# Side-chain replacements in a minibinder against an OmpH family protein

Target, an OmpH family outer membrane protein from a Gammaproteobacteria bacterium: MKNFTSGIWIMLSLALSLAAAPASASDFKIGYVNAARLIKEAPQALAASKKLEKEFAPRKKKLDASRAKIKKLEADLEKNALVMKEDARAKKEKELANLQRDWKRERAEVQEDYNVRRNEEIAKLEQEVYKAIVKHGEENKYDLIVRSDLILYANQKSDITDAILKRLGKK

Starting minibinder, 74 residues: GVEIDLFAYQLFKEFPNDLFDDPDDDEEFFVQKDEDGNKVVYVFVKDDDGEYVLDKVIIRDPDGNLIEVIDVDD

The two are predicted to dock like this:
Amino acid sequence: MKNFTSGIWIMLSLALSLAAAPASASDFKIGYVNAARLIKEAPQALAASKKLEKEFAPRKKKLDASRAKIKKLEADLEKNALVMKEDARAKKEKELANLQRDWKRERAEVQEDYNVRRNEEIAKLEQEVYKAIVKHGEENKYDLIVRSDLILYANQKSDITDAILKRLGKK
Amino acid sequence: GVEIDLFAYQLFKEFPNDLFDDPDDDEEFFVQKDEDGNKVVYVFVKDDDGEYVLDKVIIRDPDGNLIEVIDVDD
């Protein structure tokens, strides 16, 4: 007589060996962040952007007014060139060239100063982001948090970018 | 030597606010400070394909005086 209980025990043993629980000894917890997203999307970045816009608004307004004056003089010369006396035309063309040169110089200076200020605000934001990442890592028992640009592959559940953004006050 | 920090440049481009975002503008500036406090200005110009390429590097001391201009010919 065949013993069917032997077959049941073999199948039960195999099923039990396949039901191995996830090893809790694999508690090495790794997260990653998209730093570019943090800089772009943090509420502090928008606030710094608004501050810079206000800081530079008077200089930008002056540049825009100078450009408008240049365009008006260009249009006047284009419209009236054939009826102007040669010395009057030459004087206006020299005035235009001087205004264009002065405007270009001033615009470059303002843009350079603006970009220095942007870099300073980005550096401040990087410090705030770093502190938020460290605090999140400590509170949630992360062993390592890495920048996403250094990673070839990671499971999406390891992405903590949105959690860091919420800590920074997004939404 | 003066080398561009490509990661810092990426973050600079991602930062919201482009007060000088004029499509007719042929130049873009990225500015860093070196270890001595000098201002290092990377000047990018738009090529025929509309891509910004590095044209020159201008180095100024903390008082704004020109130290060096490095032309980049590509």

The site is largely helical and spans target residues Ala35 to Arg67 and Arg107 to Glu126, with Arg147 on a nearby strand. The binder meets it with its first helix, the following loop and a β-sheet. All structures and binding effects described here are computed, not measured. Each mutant is compared with its parent, the best design up to that point.

## The loop and the sheet

The mutant carrying P16E and K33R is predicted to underperform the parent in binding the target. In the parent, loop residue Pro16 rests against the target's Lys40 and Ala45 and makes a backbone hydrogen bond to Ser49, while Lys33 in the first strand pairs with the target's Glu120. The mutant has no reliable modelled pose. Arginine keeps the positive charge, so losing the rigid proline may be the greater disturbance, but the replacements are not tested separately.

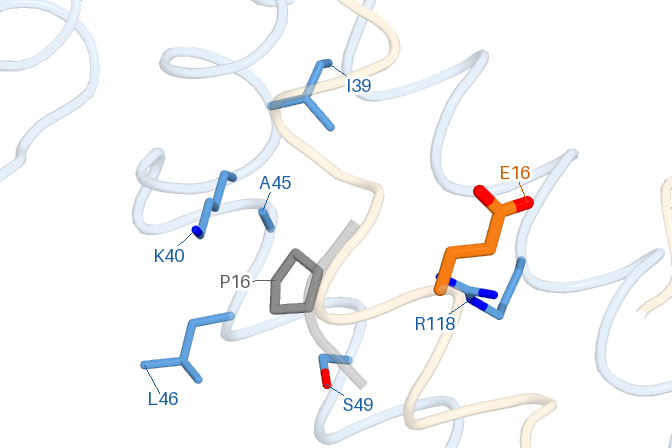
P16E laid onto the parent's pose near target Lys40, Ala45 and Ser49, with the old side chain gray, the new one orange and target residues blue. Only one of the repeated predictions is pictured each time, with dashes for its possible hydrogen bonds; the text goes by what most predictions agree on, which may be fewer bonds.

The V41R mutant is expected to bind less strongly than the parent. Val41, in the second strand, lies against the target's Glu112. An arginine could in principle pair with that acid, yet no dependable complex emerges. The long side chain may crowd a spot that suits a compact, strand-favoring valine.

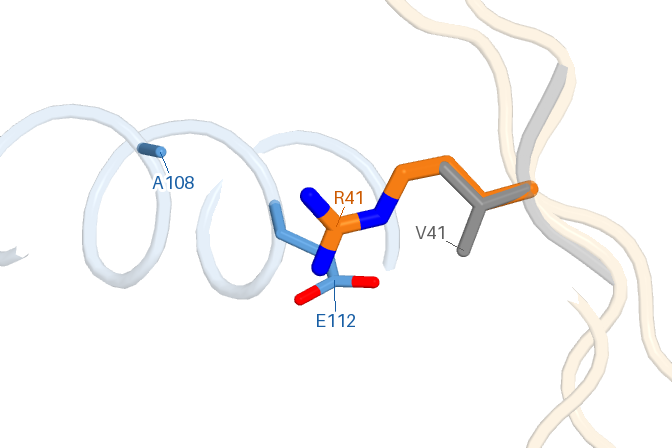
V41R laid onto the parent's pose beside target Ala108 and Glu112.

E27K loosens the binder's predicted hold on the target. Glu27, in the first strand, only grazes the target's Gln111, and the mutant's placement is uncertain, so direct contacts do not explain the loss.

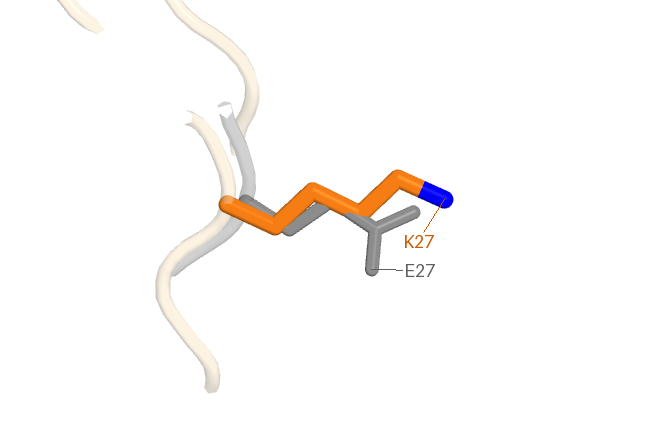
E27K laid onto the parent's pose, with no target residue close enough to be drawn.

## The first helix and the first strand

In silico, F12L with D18N should lower affinity. Phe12, in the helix, packs against the target's Asn115, Arg118 and Ile122, and its backbone hydrogen-bonds to Arg118. Asp18, in the loop, merely brushes the target's Tyr114. The mutant cannot be placed with confidence. Leucine may cover this surface less well than an aromatic ring, although the lost charge at position 18 could also matter.

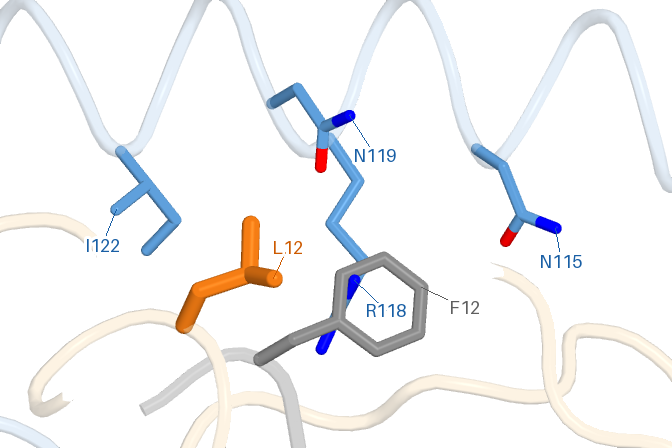
F12L beside target Asn115, Arg118, Asn119 and Ile122.

With F29D, the binder is predicted to fall short of the parent. Phe29, in the first strand, covers the target's Ala108 and Gln111 and makes a backbone hydrogen bond to Asn115. No reliable pose is found with aspartate, which offers little nonpolar surface, favors strands poorly and may be repelled by the target's Glu112.

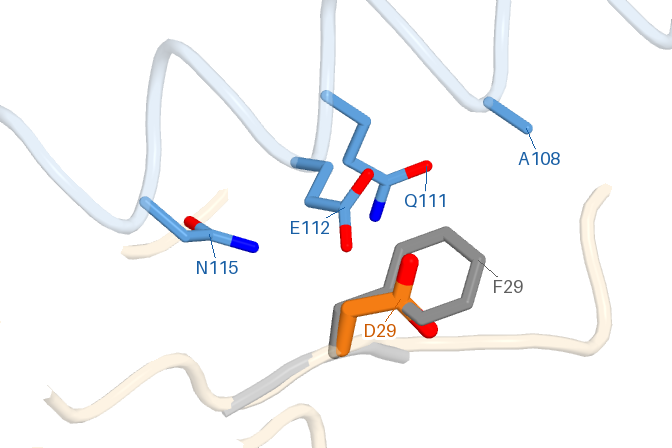
F29D laid onto the parent's pose near target Ala108, Gln111, Glu112 and Asn115.

The E28A mutant is expected to bind about as strongly as the parent, and it is not kept. Neither side chain at this first-strand position touches the target steadily, which is consistent with the neutral result. Contacts shift elsewhere: binder Asn17, for example, trades a hydrogen bond to the target's Tyr114 for one to Ser49.

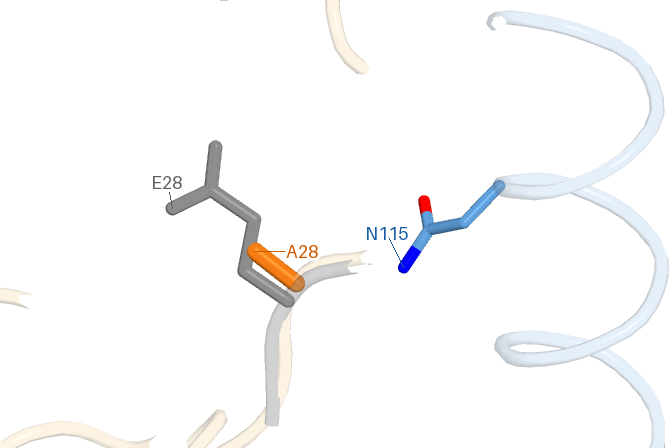
E28A near target Asn115, with the parent laid onto the mutant's pose.

## The helix and its junction with the loop

F15Q weakens the modelled grip on the target. Phe15, just past the helix, sits among the target's Ile39, Ala45, Ala48, Ser49, Arg118 and Ile122, with a backbone hydrogen bond to Arg118. The mutant has no trustworthy pose. A polar amide is probably a poor substitute for a broad ring in this largely nonpolar pocket.

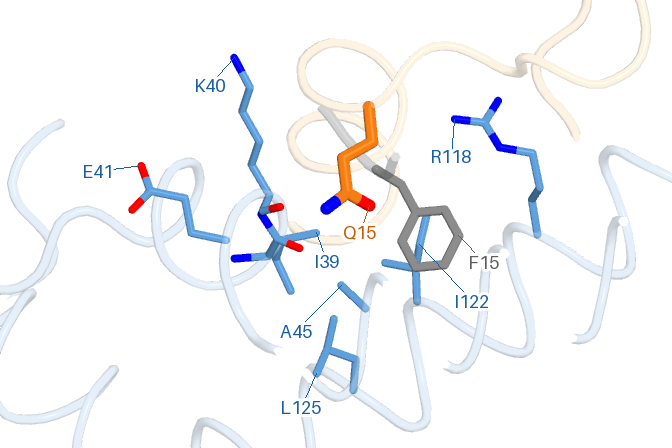
F15Q laid onto the parent's pose among target residues including Ile39, Ala45, Arg118 and Ile122.

L6E with Q10M should raise affinity, according to the calculations, and this mutant becomes the parent. Both positions are in the helix. Position 6 has no steady target contact before or after, position 10 only skims the target's Ala36 in either form, and binder Leu11 loses its packing on Ala36. These contacts do not account for the gain. Replacing a possibly exposed leucine and adding a helix-favoring methionine might benefit the binder's own fold.

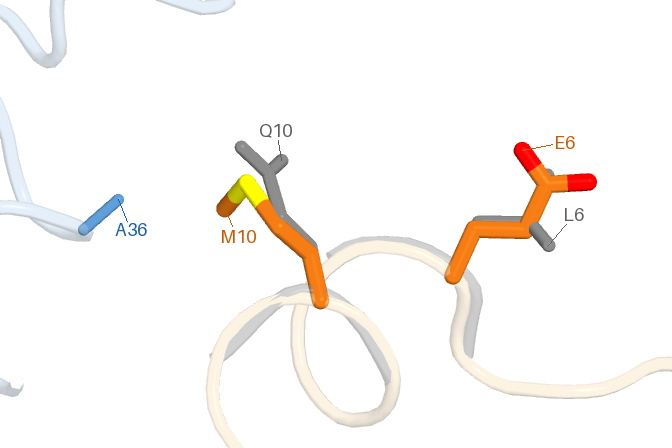
Q10M and L6E, with target Ala36.

The binder carrying F15L is predicted to underperform the new parent by a wide margin. The pocket around the target's Ile39, Ala45 and Ile122 again loses its phenylalanine, and again no convincing pose results. Since leucine is hydrophobic, this mutant and F15Q together suggest that the pocket needs the ring's size and flat shape, and that nonpolar character alone is insufficient.

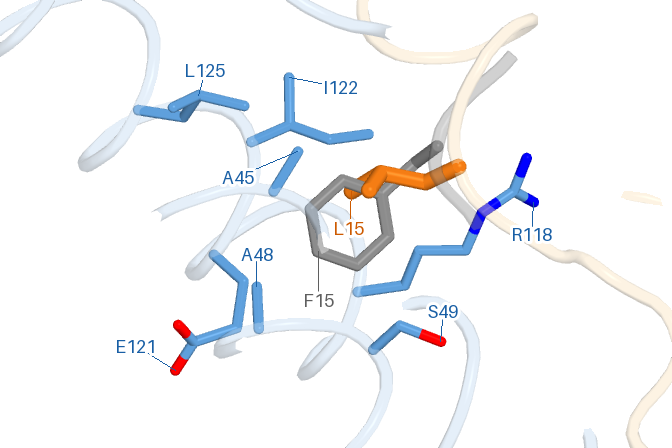
F15L among target residues including Ala45, Ala48, Arg118, Ile122 and Leu125.

## The loop and its flanking contacts

The mutant with D25E and K39R is expected to bind about as well as the parent, which is retained. In the loop, Glu25 preserves the aspartate's salt bridge to the target's Arg107 and adds packing against it. In the second strand, Arg39 still rests on the target's Val116 but lacks the lysine's salt bridge to Glu112, and binder Val31 also loses contact with Glu112. The changes may offset each other, or each may matter little.

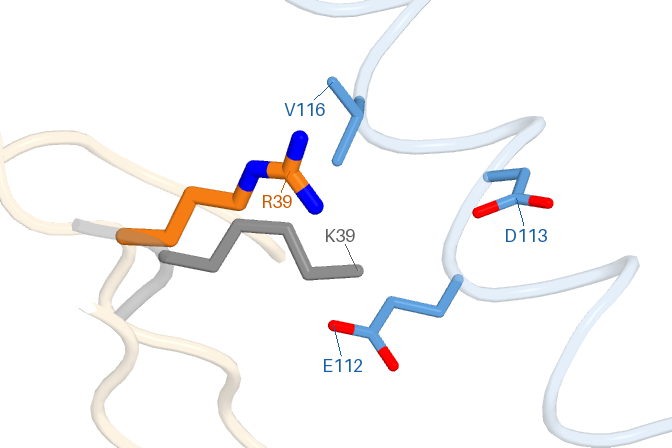
K39R near target Glu112, Asp113 and Val116.

P16G leaves the predicted hold on the target looser. In this parent, Pro16 packs against the target's Ala45, Leu46 and Ser49, with backbone hydrogen bonds to Ser49 and Arg118. Glycine makes only glancing contact with those last two, and the neighboring Phe15 shifts from the target's Ser49 toward Leu52 and Glu121. Proline probably both supplies packing and fixes the turn, a reading that also fits the earlier mutant containing P16E.

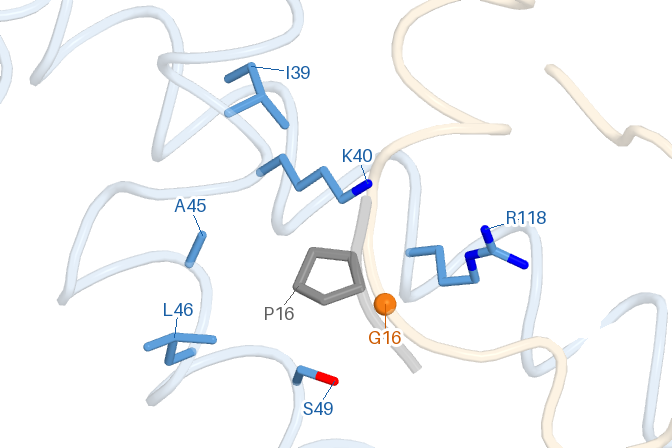
P16G beside target residues including Ala45, Leu46, Ser49 and Arg118.

In silico, D25K should leave affinity essentially unchanged, and the parent stands. The salt bridge from Asp25 to the target's Arg107 disappears, and lysine finds no steady partner. Tolerance of a charge reversal suggests that this pair contributes little, as is common for solvent-exposed salt bridges.

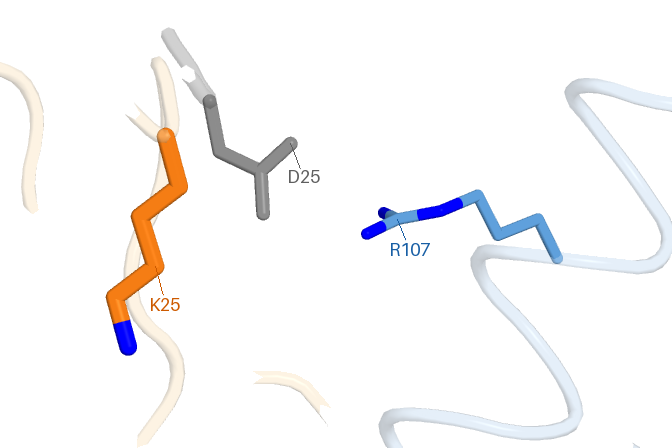
D25K near target Arg107.

## Aromatic positions in the helix and loop

The binder carrying F12W and D25E is predicted to bind less well than the parent. Trp12 keeps the contacts with the target's Arg118 and Ile122 and adds a hydrogen bond to Asn119, but no longer packs on Asn115. Glu25 loses the salt bridge to the target's Arg107, and binder Val31 and Val41 both leave Glu112. Because position 25 tolerates change in other mutants, the bulkier indole is the likelier cause, although it is not tested alone.

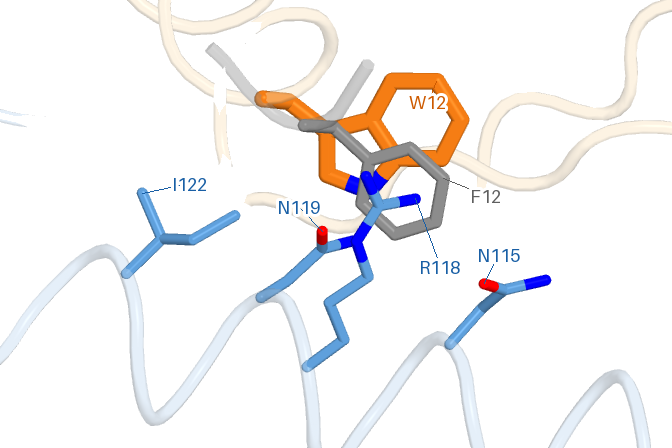
F12W beside target Asn115, Arg118, Asn119 and Ile122.

The mutant with F7E and F20Y is expected to bind far less strongly than the parent. Phe7, in the helix, packs against the target's Ala35, Arg147 and Asp149, whereas Glu7 offers only a salt bridge to Arg147. Phe20, in the loop, contacts the target's Lys60, Leu63, Val110, Gln111 and Tyr114, whereas Tyr20 keeps only Lys60. Binder Leu11 also parts from the target's Ala35 and Ile39. New ion pairs, including binder Asp24 with target Arg67, apparently cannot repay the lost packing, and the penalty cannot be assigned to either replacement.

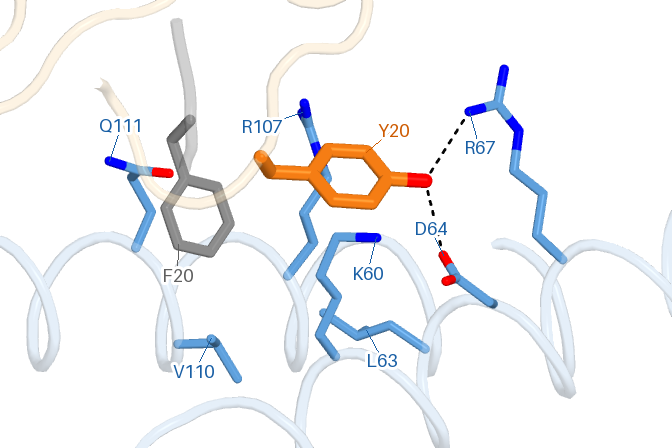
F20Y near target residues including Lys60, Leu63, Val110 and Gln111.

## The sheet face

R60K tightens the binder's predicted hold and is carried forward. At this third-strand position, lysine keeps the arginine's salt bridge to the target's Glu112 and also packs against that residue. Elsewhere, binder Phe15 gains contact with the target's Leu125. The slimmer cation may let the sheet settle more closely while preserving the charge pairing.

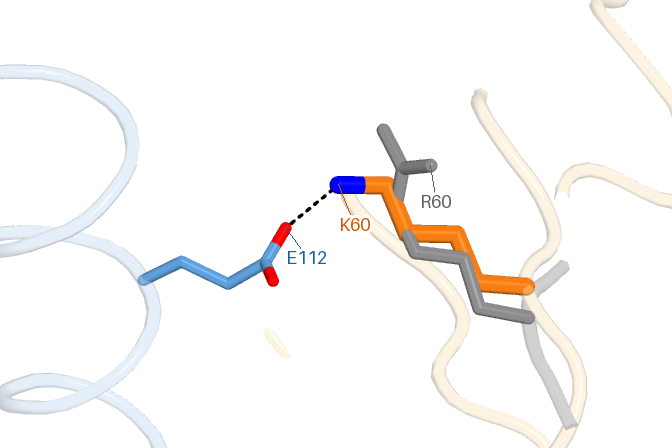
R60K in the binder beside target Glu112.

E28R with F30Y should raise computed affinity, and this mutant replaces the parent. Both first-strand positions touch the target only lightly before and after, position 28 at Gln111 and position 30 at Asn115 and Asn119. However, binder Phe29 between them gains a backbone hydrogen bond to the target's Gln111, and Pro16 gains packing on Leu46. The benefit may therefore be indirect, through the seating of the strand, and neither replacement can be credited alone.

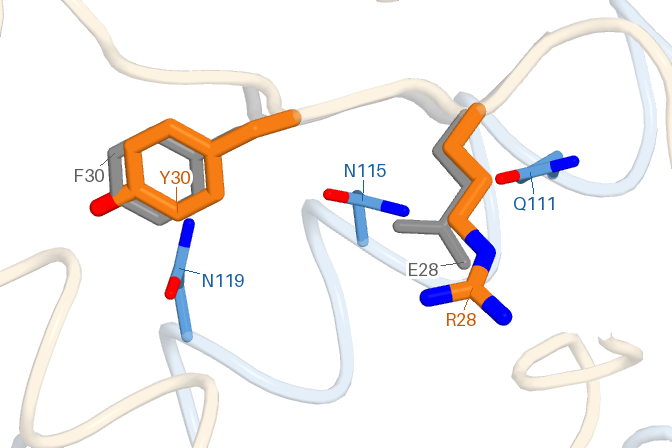
E28R and F30Y near target Gln111, Asn115 and Asn119.

## The resulting interface

The best design carries L6E, Q10M, E28R, F30Y and R60K. Its interface is modelled with confidence, and it is predicted to bind far better than the starting design.

Its sequence: GVEIDEFAYMLFKEFPNDLFDDPDDDERFYVQKDEDGNKVVYVFVKDDDGEYVLDKVIIKDPDGNLIEVIDVDD

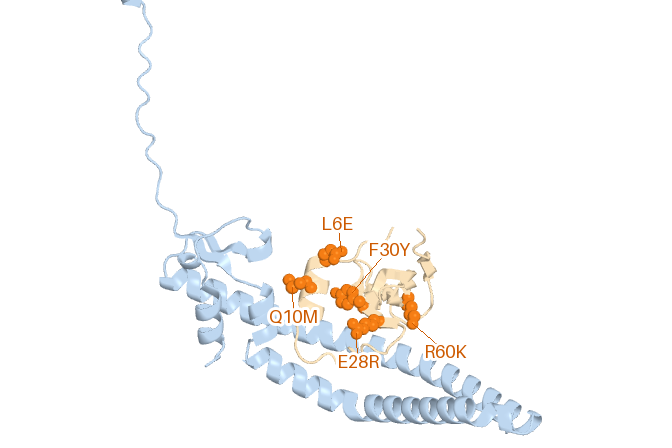
The final complex, with the target pale blue, the binder pale orange and side chains that differ from the start as orange spheres.

The predictions favor a binder that keeps its phenylalanines against the target's helices. The clearest cases are Phe15, in the pocket bounded by target Ile39, Ala45 and Ile122, and Phe29, over target Ala108 and Gln111. Phe7, Phe12 and Phe20 also pack broadly, though the evidence for them comes from paired replacements. The binder's loop prefers a rigid proline at 16. Opposite the target's Glu112, the preference is for a compact valine at binder position 41 and lysine over arginine at 60.

Binder position 25 is permissive, and the lightly engaged positions 6, 10, 28 and 30 offer room for predicted gains. The changes to avoid are shrinking or resizing the packed rings, making them polar, putting glycine at 16, and introducing a positive charge at 27 or 41.